The target is a carrier domain-containing protein from Paenibacillus.

Target sequence: MIERRDRRELEYKVVQIVQALLGTKEVSMETCLLGQHGILDSVTAVALVVQLEQAFEISFGDEDLTLDNLSSAGTIVAFLEKRMDDKDH

Starting nanobody, numbered sequentially rather than by an antibody scheme: QLQLVESGGGLVQAGGSLRLSCTASGRTYFMGWFRQGPGKEREFVARIRWSDGSTYYADSVKGRFTISRDNAKNTLYLQMNSLKSEDTAVYYCAAERTGFDENDFFALSWGKGTRVTVSS

Structure prediction before any mutation:
């Protein structure tokens, strides 16, 4: 289980990565990144995946590259929490 | 099917410069550079957007590398200055696929890569 402090650090880090990638601080946990109204193109979306892999020392398999996991900073944080729980034990 | 061919790699001393090129077989709207160093995972380097020319760089290369393109030639460039040994990698050009599968958000067209070796 990720502690409350650890979750806030995770949220901050994910939002920072997305803000840098987009060149704007106008990114919230709910900002739509991918999907019908998503603001990322395919090259930038792959860049996001690669940056997340480096920052959190994880790998995305093909089954992980989904809108459920990656459509917003919020869904990314949820995915990372599950992956880090598995990693920590 | 979009084809990407990189060139310009080689051996260079630290502090030196190289210019990479990537020629696409057709028009594409989003292009970028990625790299993979020896024994390392793939790393994002830079991307450029066709419509407004906006650029984005990984922190590790910001201020040293410049991405640009020549739309008339369908050619993407990466000017690499102040090279460091950490920049040693195979550099890959990537572009948005020209397909009709809307569910394939992460599928890119990739070149075969060009090797850059930075010696101390």
């Amino acid at each position: 289980m990720i502690e409350r402090r650890d979750r806030r650090e995770l949220e901050y880090k994910v939002v920072q990565i997305v803000q840098a990638l987009l060149g704007t601080k106008e990114v919230s946990m709910e900002t739509c990144l991918l999907g019908q109204h998503g603001i990322l193109d395919s090259v930038t979306a792959v860049a996001l995946v690669v940056q997340l892999e480096q920052a959190f020392e994880i790998s995305f398999g093909d089954e992980d590259l989904t809108l459920d996991n990656l459509s917003s900073a919020g869904t990314i944080v949820a995915f990372l929490e599950k992956r880090m729980d598995d990693k920590d034990h | 099917q979009l084809q990407l061919v990189e060139s310009g790699g080689g051996l260079v001393q630290a502090g030196g410069s190289l210019r990479l090129s990537c020629t696409a077989s057709g028009r594409t709207y989003f292009m970028g550079w990625f790299r993979q160093g020896p024994g390392k995972e793939r790393e994002f380097v830079a991307r450029i957007r066709w419509s407004d020319g906006s650029t984005y760089y990984a922190d590790s290369v910001k201020g040293r590398f410049t991405i640009s393109r020549d739309n008339a030639k369908n050619t993407l460039y990466l000017q690499m200055n102040s090279l460091k040994s950490e920049d040693t990698a195979v550099y890959y050009c990537a572009a948005e696929r020209t397909g009709f599968d809307e569910n394939d958000f992460f599928a890119l067209s990739w070149g075969k890569g060009t090797r850059v070796t930075v010696s101390s």

All structures here are modelled, and all effects on binding are predicted from them rather than measured.

Q: The starting binder is the first template, the design to beat. How does it respond to Phe30→Thr, Asn103→Glu and Leu108→Asp? Phe30 touches target Asp41 and Val43, Asn103 has no steady partner, and Leu108 rests on target Ser42, Val43 and Val46.

A: With a large predicted loss. The mutant cannot be placed reliably on the target. One likely cost is putting a charged aspartate against two nonpolar valines.

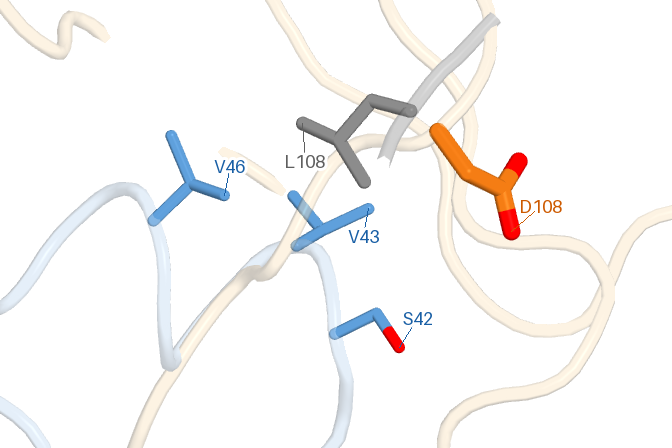
Leu108→Asp, overlaid on the template's pose, with the old side chain gray, the new one orange and target Ser42, Val43 and Val46 blue. Throughout, dashed lines are the polar contacts of just the one model drawn; the description keeps to bonds found in a majority of the models.

Q: What about Tyr56→Arg, Glu96→Thr and Phe106→Tyr? Tyr56 meets target Ala20 and Leu21, Glu96 meets target Ser42, and Phe106 sits among target Leu34, Ala45, Val46, Val49, Leu65 and Leu70.

A: This mutant scores far below the template, and its binding position is uncertain. The hydrophobic pocket may be a poor home for a tyrosine hydroxyl, though either other substitution could contribute.

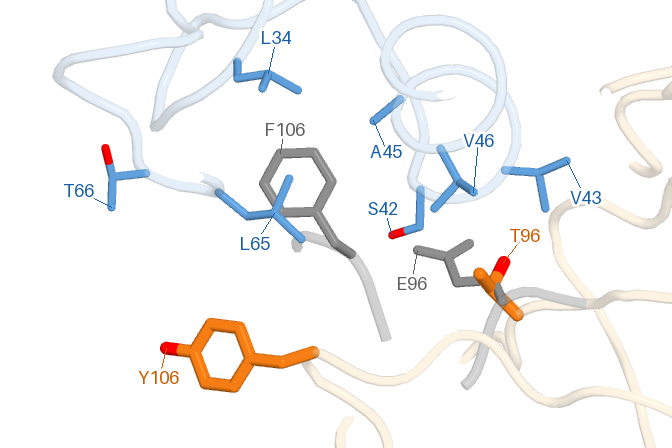
Phe106→Tyr and Glu96→Thr, overlaid on the template's pose, near target Leu34, Ser42, Ala45 and Leu65.

Q: How do Tyr56→Val, Phe105→Trp and Leu108→Tyr fare? Tyr56 lies against target Ala20 and Leu21, and Leu108 against Ser42, Val43 and Val46. Binder Phe105 touches target Leu67 and hydrogen-bonds through its backbone to Ser42.

A: They bring a large predicted loss, with no dependable model of the complex. Two enlarged side chains may crowd the surface around target Ser42.

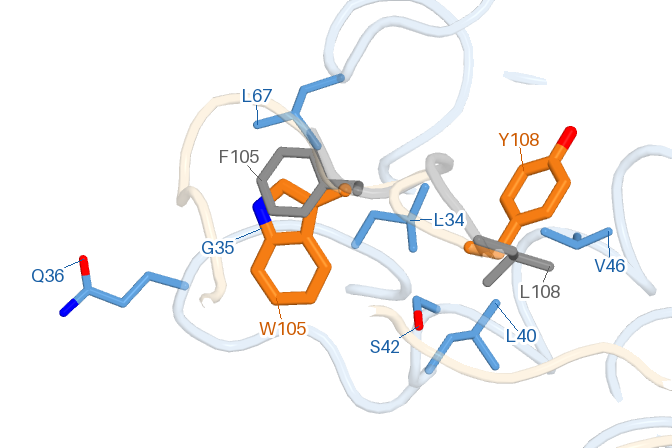
Phe105→Trp and Leu108→Tyr with target Leu34, Ser42, Val46 and Leu67.

Q: What follows from Glu102→Pro and Leu108→Ala? Glu102 makes no lasting contact, while Leu108 covers target Ser42, Val43 and Val46.

A: A predicted loss, and the new contacts are unresolved. Alanine would cover less of the valines, and proline could distort the binder's loop.

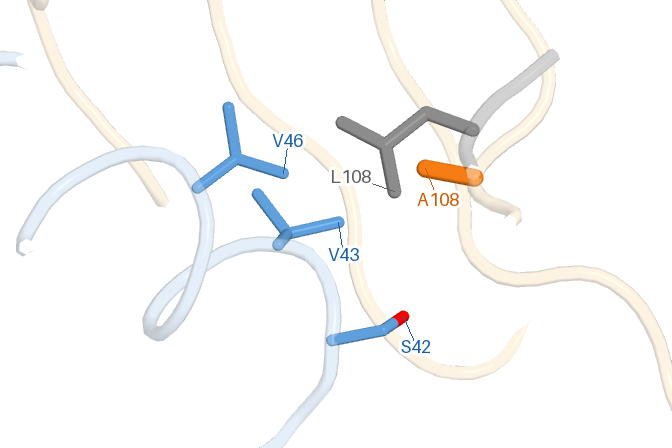
Leu108→Ala beside target Ser42, Val43 and Val46.

Q: And Phe30→His, Tyr56→Ile and Asn103→Glu? Phe30 touches target Asp41 and Val43, Tyr56 touches target Ala20 and Leu21, and Asn103 has no regular contact.

A: The mutant scores far above the template and replaces it. His30 keeps both neighbours, Ile56 shifts to target Leu21 and Leu22, and Glu103 stays free. Binder Phe44 also reaches Leu21, while target Ser42 loses its packing with Glu96 and its bond to the Phe105 backbone. Isoleucine plausibly suits the leucines, and polar histidine the aspartate, but no substitution can be credited alone.

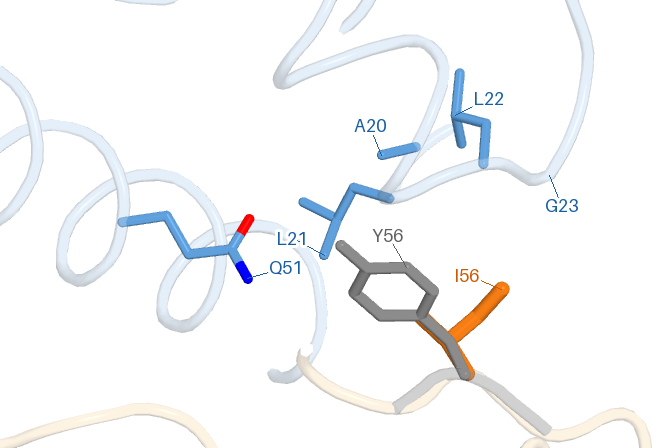
Tyr56→Ile beside target Ala20, Leu21 and Leu22.

Q: What do His30→Ala, Phe105→His and Leu108→Tyr do to this template? His30 contacts target Asp41 and Val43, Phe105 now spans target Leu34, Asp41, Ser42, Ala45 and Leu67, and Leu108 covers target Ser42, Val43 and Val46.

A: The predicted loss is large. Ala30 and Tyr108 both let go of Val43, and His105 has no steady contact. Binder Phe34 picks up Val43, and binder Glu96 meets Ser42 but approaches the like-charged Asp41. Lost hydrophobic packing and charge repulsion are plausible causes.

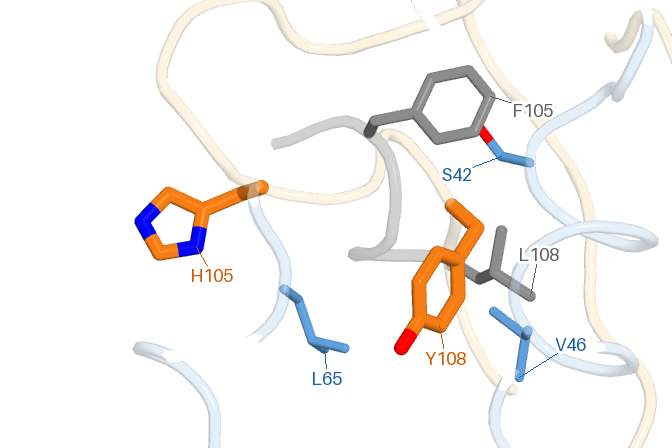
Phe105→His and Leu108→Tyr near target Ser42, Val46 and Leu65, with the template overlaid on the mutant's pose.

Q: Suppose the substitutions are His30→Lys, Glu96→Gln and Leu108→Ser? His30 lies by target Asp41 and Val43, Glu96 hydrogen-bonds to target Ser42, and Leu108 touches that serine, Val43 and Val46.

A: The result falls far below the template, without a trustworthy placement. Small, polar serine is probably a poor cover for the valines, whatever lysine might offer Asp41.

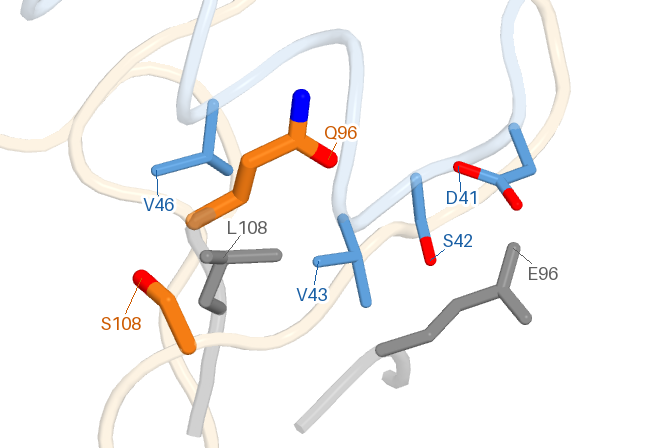
Leu108→Ser and Glu96→Gln with target Asp41, Ser42, Val43 and Val46.

Q: How does His30→Lys fare alongside Glu102→Phe and Phe105→Tyr? His30 meets target Asp41 and Val43, Glu102 now touches target Leu67, and Phe105 contacts target Leu34, Asp41, Ser42, Ala45 and Leu67.

A: Together they give a large predicted loss. Lys30 retains only Asp41, and Phe102 meets target Gln36. Tyr105 keeps Leu34 and Ala45, bonding to the backbone of target Leu40 and through its own backbone to Ser42. Binder Phe34 leaves target Val50, and binder Arg47 trades its hydrogen bond with target Thr44 for simple contact. These losses, and the retreat from Leu67, may outweigh the new bonds.

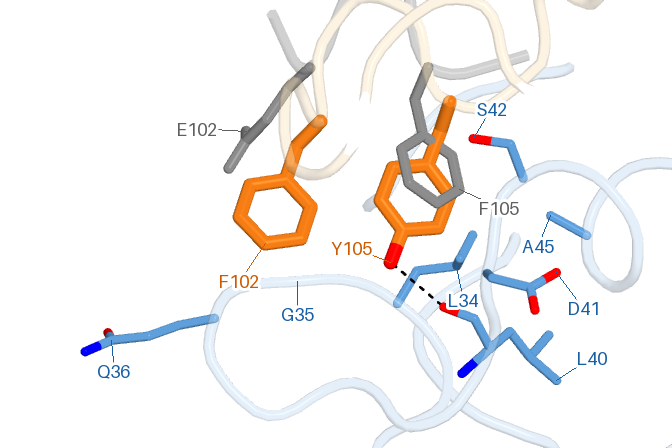
Phe105→Tyr and Glu102→Phe near target Leu34, Gln36, Leu40 and Ser42.

Q: What happens with His30→Phe, Ile56→Tyr and Glu102→Gly? On the target, the histidine touches Asp41 and Val43, the isoleucine Leu21 and Leu22, and the glutamate Leu67.

A: The mutant scores far lower and finds no convincing binding position. Restoring two starting residues may undo the earlier gain, and glycine may loosen the loop.

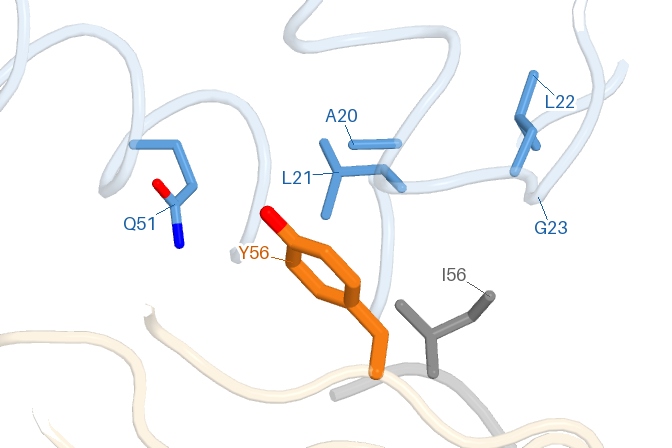
Ile56→Tyr beside target Ala20, Leu21 and Leu22.

Q: What is the effect of Arg47→Tyr, Phe105→Gln and Phe106→Trp? Arg47 hydrogen-bonds to target Thr44, Phe105 lies between target Leu34 and Leu67, and Phe106 fills the pocket that includes target Val49, Leu65 and Leu70.

A: A large loss is predicted, and the interface is too uncertain to read. Tryptophan may be too bulky for the pocket, while glutamine gives up a neighbouring aromatic surface.

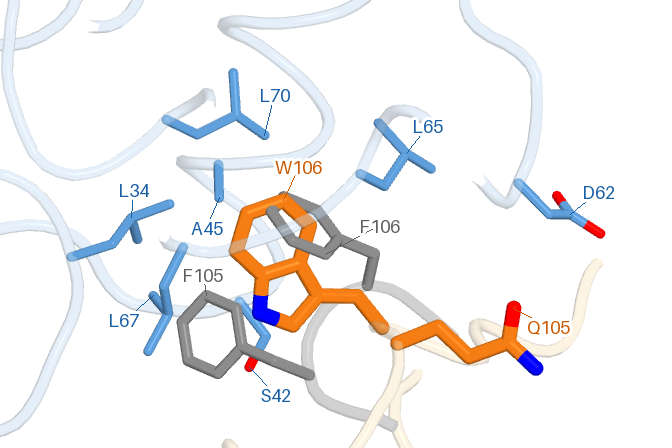
Phe106→Trp and Phe105→Gln among target Leu34, Ala45, Leu65, Leu67 and Leu70.

Q: How about Ile56→Tyr, Phe105→Ile and Leu108→Asn? Their target partners include Leu21 and Leu22 for Ile56, Leu34 and Leu67 for Phe105, and Val43 and Val46 for Leu108.

A: This combination lands far below the template, with no well-defined complex. It alters three hydrophobic contacts at once, and asparagine's amide seems ill suited to the valines.

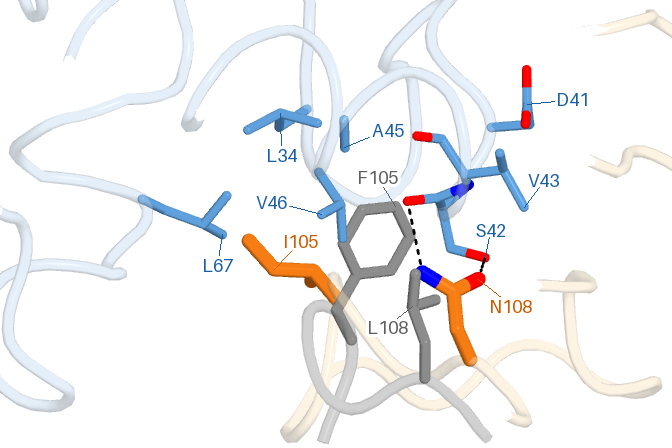
Phe105→Ile and Leu108→Asn with target Leu34, Val43, Val46 and Leu67.

Q: What comes of Phe105→Tyr with Leu108→Val? Phe105 touches target Leu34, Asp41, Ser42, Ala45 and Leu67, and Leu108 touches target Ser42, Val43 and Val46.

A: A predicted gain, making this mutant the template. Tyr105 lies against target Leu34, Gly35 and Leu67, and Val108 keeps leucine's partners. Binder Glu96 gains a bond to the Ser42 backbone, although it nears Asp41, and binder His30 leaves Val43. Both substitutions preserve side-chain character, which may permit a better fit. Tyr105 also appeared in a losing mutant, so its company seems to matter.

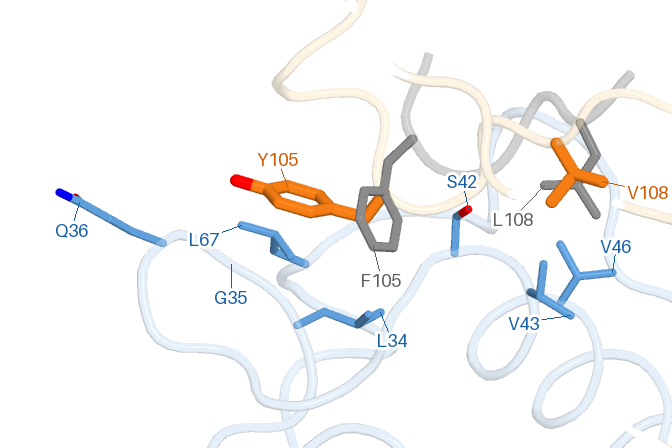
Phe105→Tyr and Leu108→Val with target Leu34, Gly35, Val43, Val46 and Leu67.

Q: Where do Ala107→Gly and Val108→Leu lead? The Ala107 backbone hydrogen-bonds to target Ser42, and Val108 covers target Ser42, Val43 and Val46.

A: To a predicted loss. Gly107 only grazes Ser42, which now bonds to the Tyr105 backbone. Leu108 keeps valine's contacts, but binder Phe106 and Trp110 both lose Val46. Since leucine served in earlier templates, glycine's flexibility is the likelier cause.

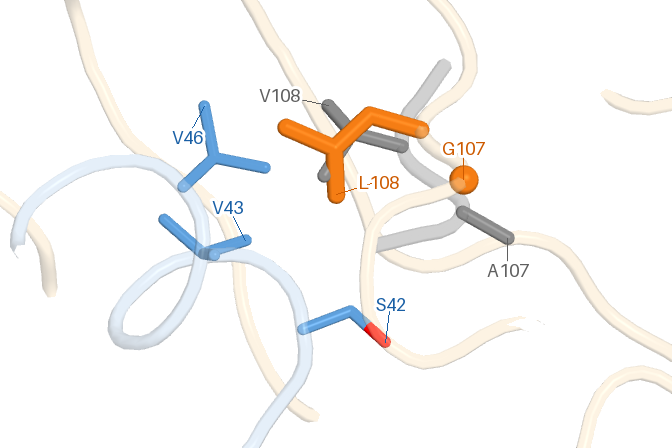
Val108→Leu and Ala107→Gly beside target Ser42, Val43 and Val46.

Q: What about His30→Phe and Glu103→Ser? His30 touches target Asp41, and Glu103 has no steady partner.

A: The pair scores below the template. Phe30 still meets Asp41 and Ser103 remains free, but binder Phe34 loses target Val50, and binder Arg47 loses a bond to the backbone of target Leu21. Histidine may be the better neighbour for an aspartate, though an indirect effect of position 103 is possible.

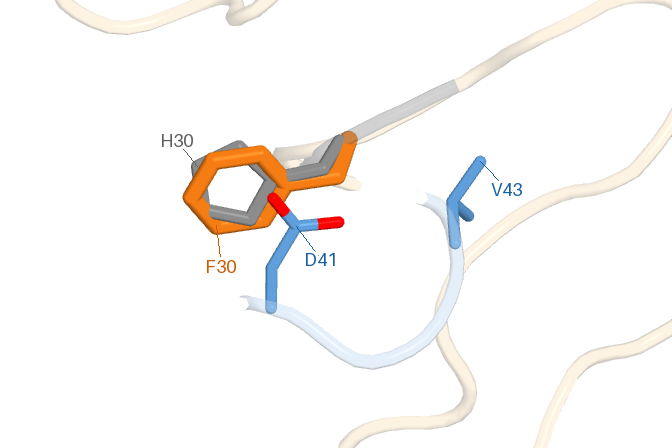
His30→Phe beside target Asp41 and Val43.

Q: How do Thr28→Ile, Phe100→Leu and Val108→Leu fare? Neither Thr28 nor Phe100 consistently touches the target, while Val108 rests on its Ser42, Val43 and Val46.

A: They score above the template, and all three are carried forward. Ile28 and Leu100 make no steady contact, and Leu108 has the same partners as valine. Binder Arg47 gives up the Leu21 backbone for a salt bridge with target Asp41, and both it and binder Phe34 reach Val43. The Ala107 bond to Ser42 and the Trp110 contact with Val46 disappear. The salt bridge may help, but the contacts do not explain which substitution brings it about.

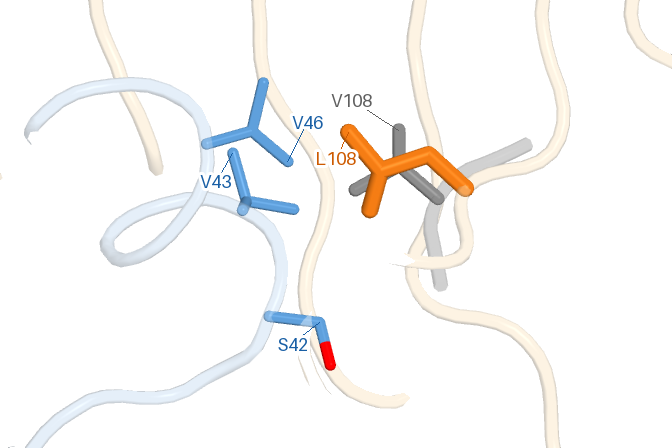
Val108→Leu against target Ser42, Val43 and Val46.

Q: What do Gly32→Val, Arg47→Tyr and Glu96→Arg do? Gly32 just brushes target Val43. Arg47 engages target Asp41, Val43 and Thr44, and Glu96 hydrogen-bonds to target Ser42 close to Asp41.

A: They produce a large predicted loss. Val32 meets Val43, Tyr47 lies on target Val43, Thr44 and Ala47, and Arg96 touches Asp41 without a salt bridge. Binder Phe34 loses Val43 and Ala47 amid other shifts. Removing the like-charge pairing apparently cannot repay the lost polar bonds.

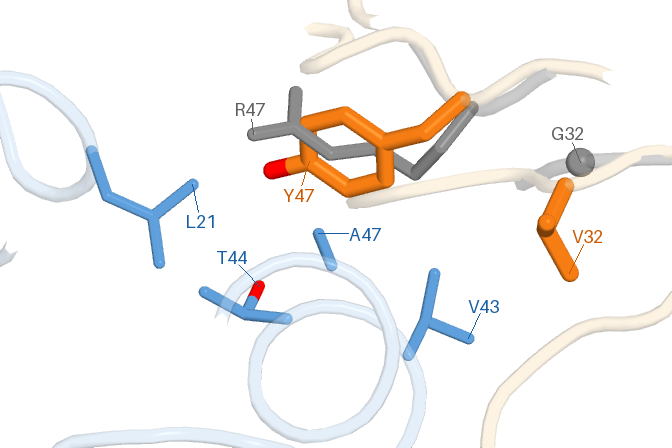
Arg47→Tyr and Gly32→Val near target Leu21, Val43, Thr44 and Ala47, with the template overlaid on the mutant's pose.

Q: And His30→Val with Ile56→Tyr? His30 contacts target Asp41, and Ile56 now sits against target Leu21 and Thr44.

A: This mutant scores far below the template. Val30 touches Asp41 and Val43, while Tyr56 keeps Leu21 and exchanges Thr44 for target Ala20. Such modest shifts hardly explain the size of the drop, although every return to Tyr56 has accompanied a large loss.

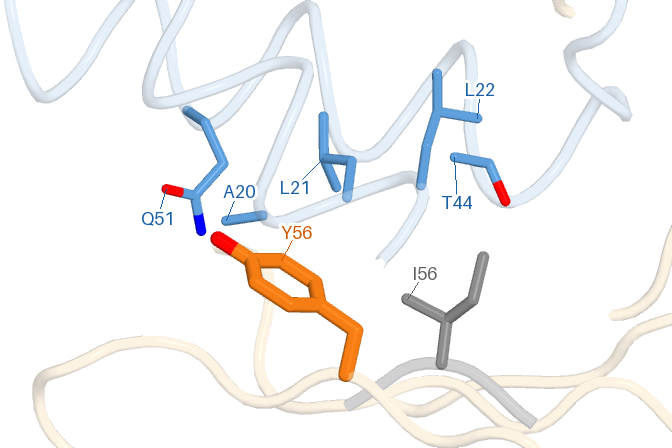
Ile56→Tyr with target Ala20, Leu21 and Thr44.

Q: What results from Glu96→Asp and Tyr105→Asp? Glu96 hydrogen-bonds to the side chain and backbone of target Ser42. Tyr105 touches target Gly35 and Leu67, with its backbone bonded to Ser42.

A: A predicted loss. Asp96 keeps the bond to the serine's backbone, loses the one to its side chain and stays near target Asp41. Asp105 retains its backbone bond but otherwise touches only target Leu34. Shorter reach at 96 and a charge replacing the ring at 105 could both contribute.

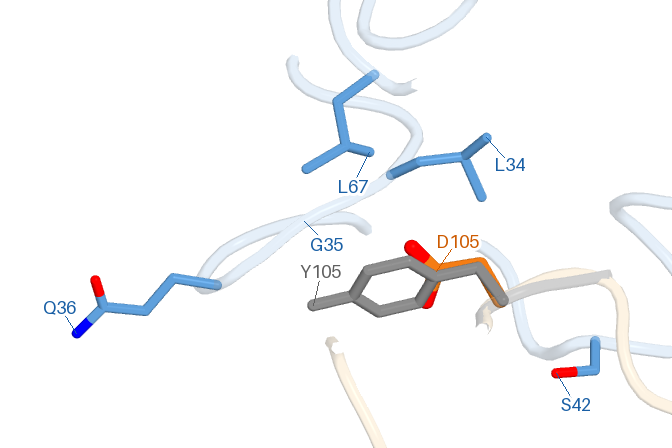
Tyr105→Asp with target Leu34, Gly35, Ser42 and Leu67.

Q: Which design scores best overall?

A: The one carrying Thr28→Ile, Phe30→His, Tyr56→Ile, Phe100→Leu, Asn103→Glu and Phe105→Tyr, with position 108 back at leucine. It scores far above the starting nanobody, and its interface is modelled with confidence.

Final sequence: QLQLVESGGGLVQAGGSLRLSCTASGRIYHMGWFRQGPGKEREFVARIRWSDGSTIYADSVKGRFTISRDNAKNTLYLQMNSLKSEDTAVYYCAAERTGLDEEDYFALSWGKGTRVTVSS

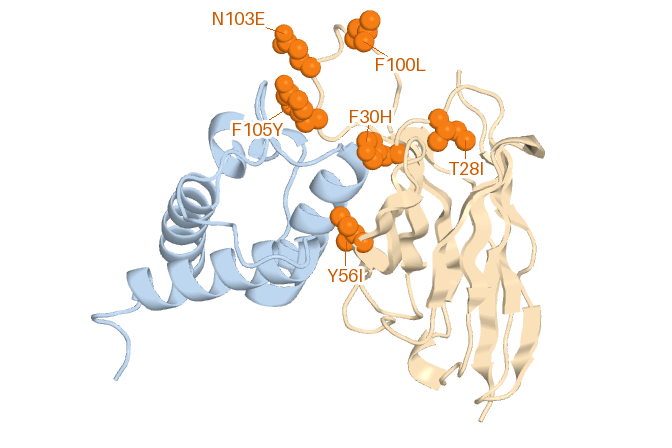
The final complex, with the target pale blue, the binder pale orange and side chains that differ from the start as orange spheres.

Q: What does this target want from a binder?

A: The predictions favor hydrophobic cover for the target helix that begins at Ser42 and for the leucines around it. Binder Phe106 fills the pocket formed by target Leu34, Ala45, Val49, Leu65 and Leu70, while binder Phe34 and Phe44 lie along the helix. The better designs have leucine or valine at 108 over target Val43 and Val46, tyrosine or phenylalanine at 105 by target Leu67, and isoleucine at 56 on target Leu21.

They also favor a few polar partners: binder Arg47 for target Asp41 and Thr44, binder His30 beside that aspartate, and binder Glu96 for target Ser42.

Because substitutions always came in groups, the warnings are inferences. Predicted losses accompany polar, tiny or aromatic residues at 108, charged or smaller ones or tryptophan at 105, altered rings at 106, glycine at 107, a return to tyrosine at 56, and replacement of His30, Arg47 or Glu96.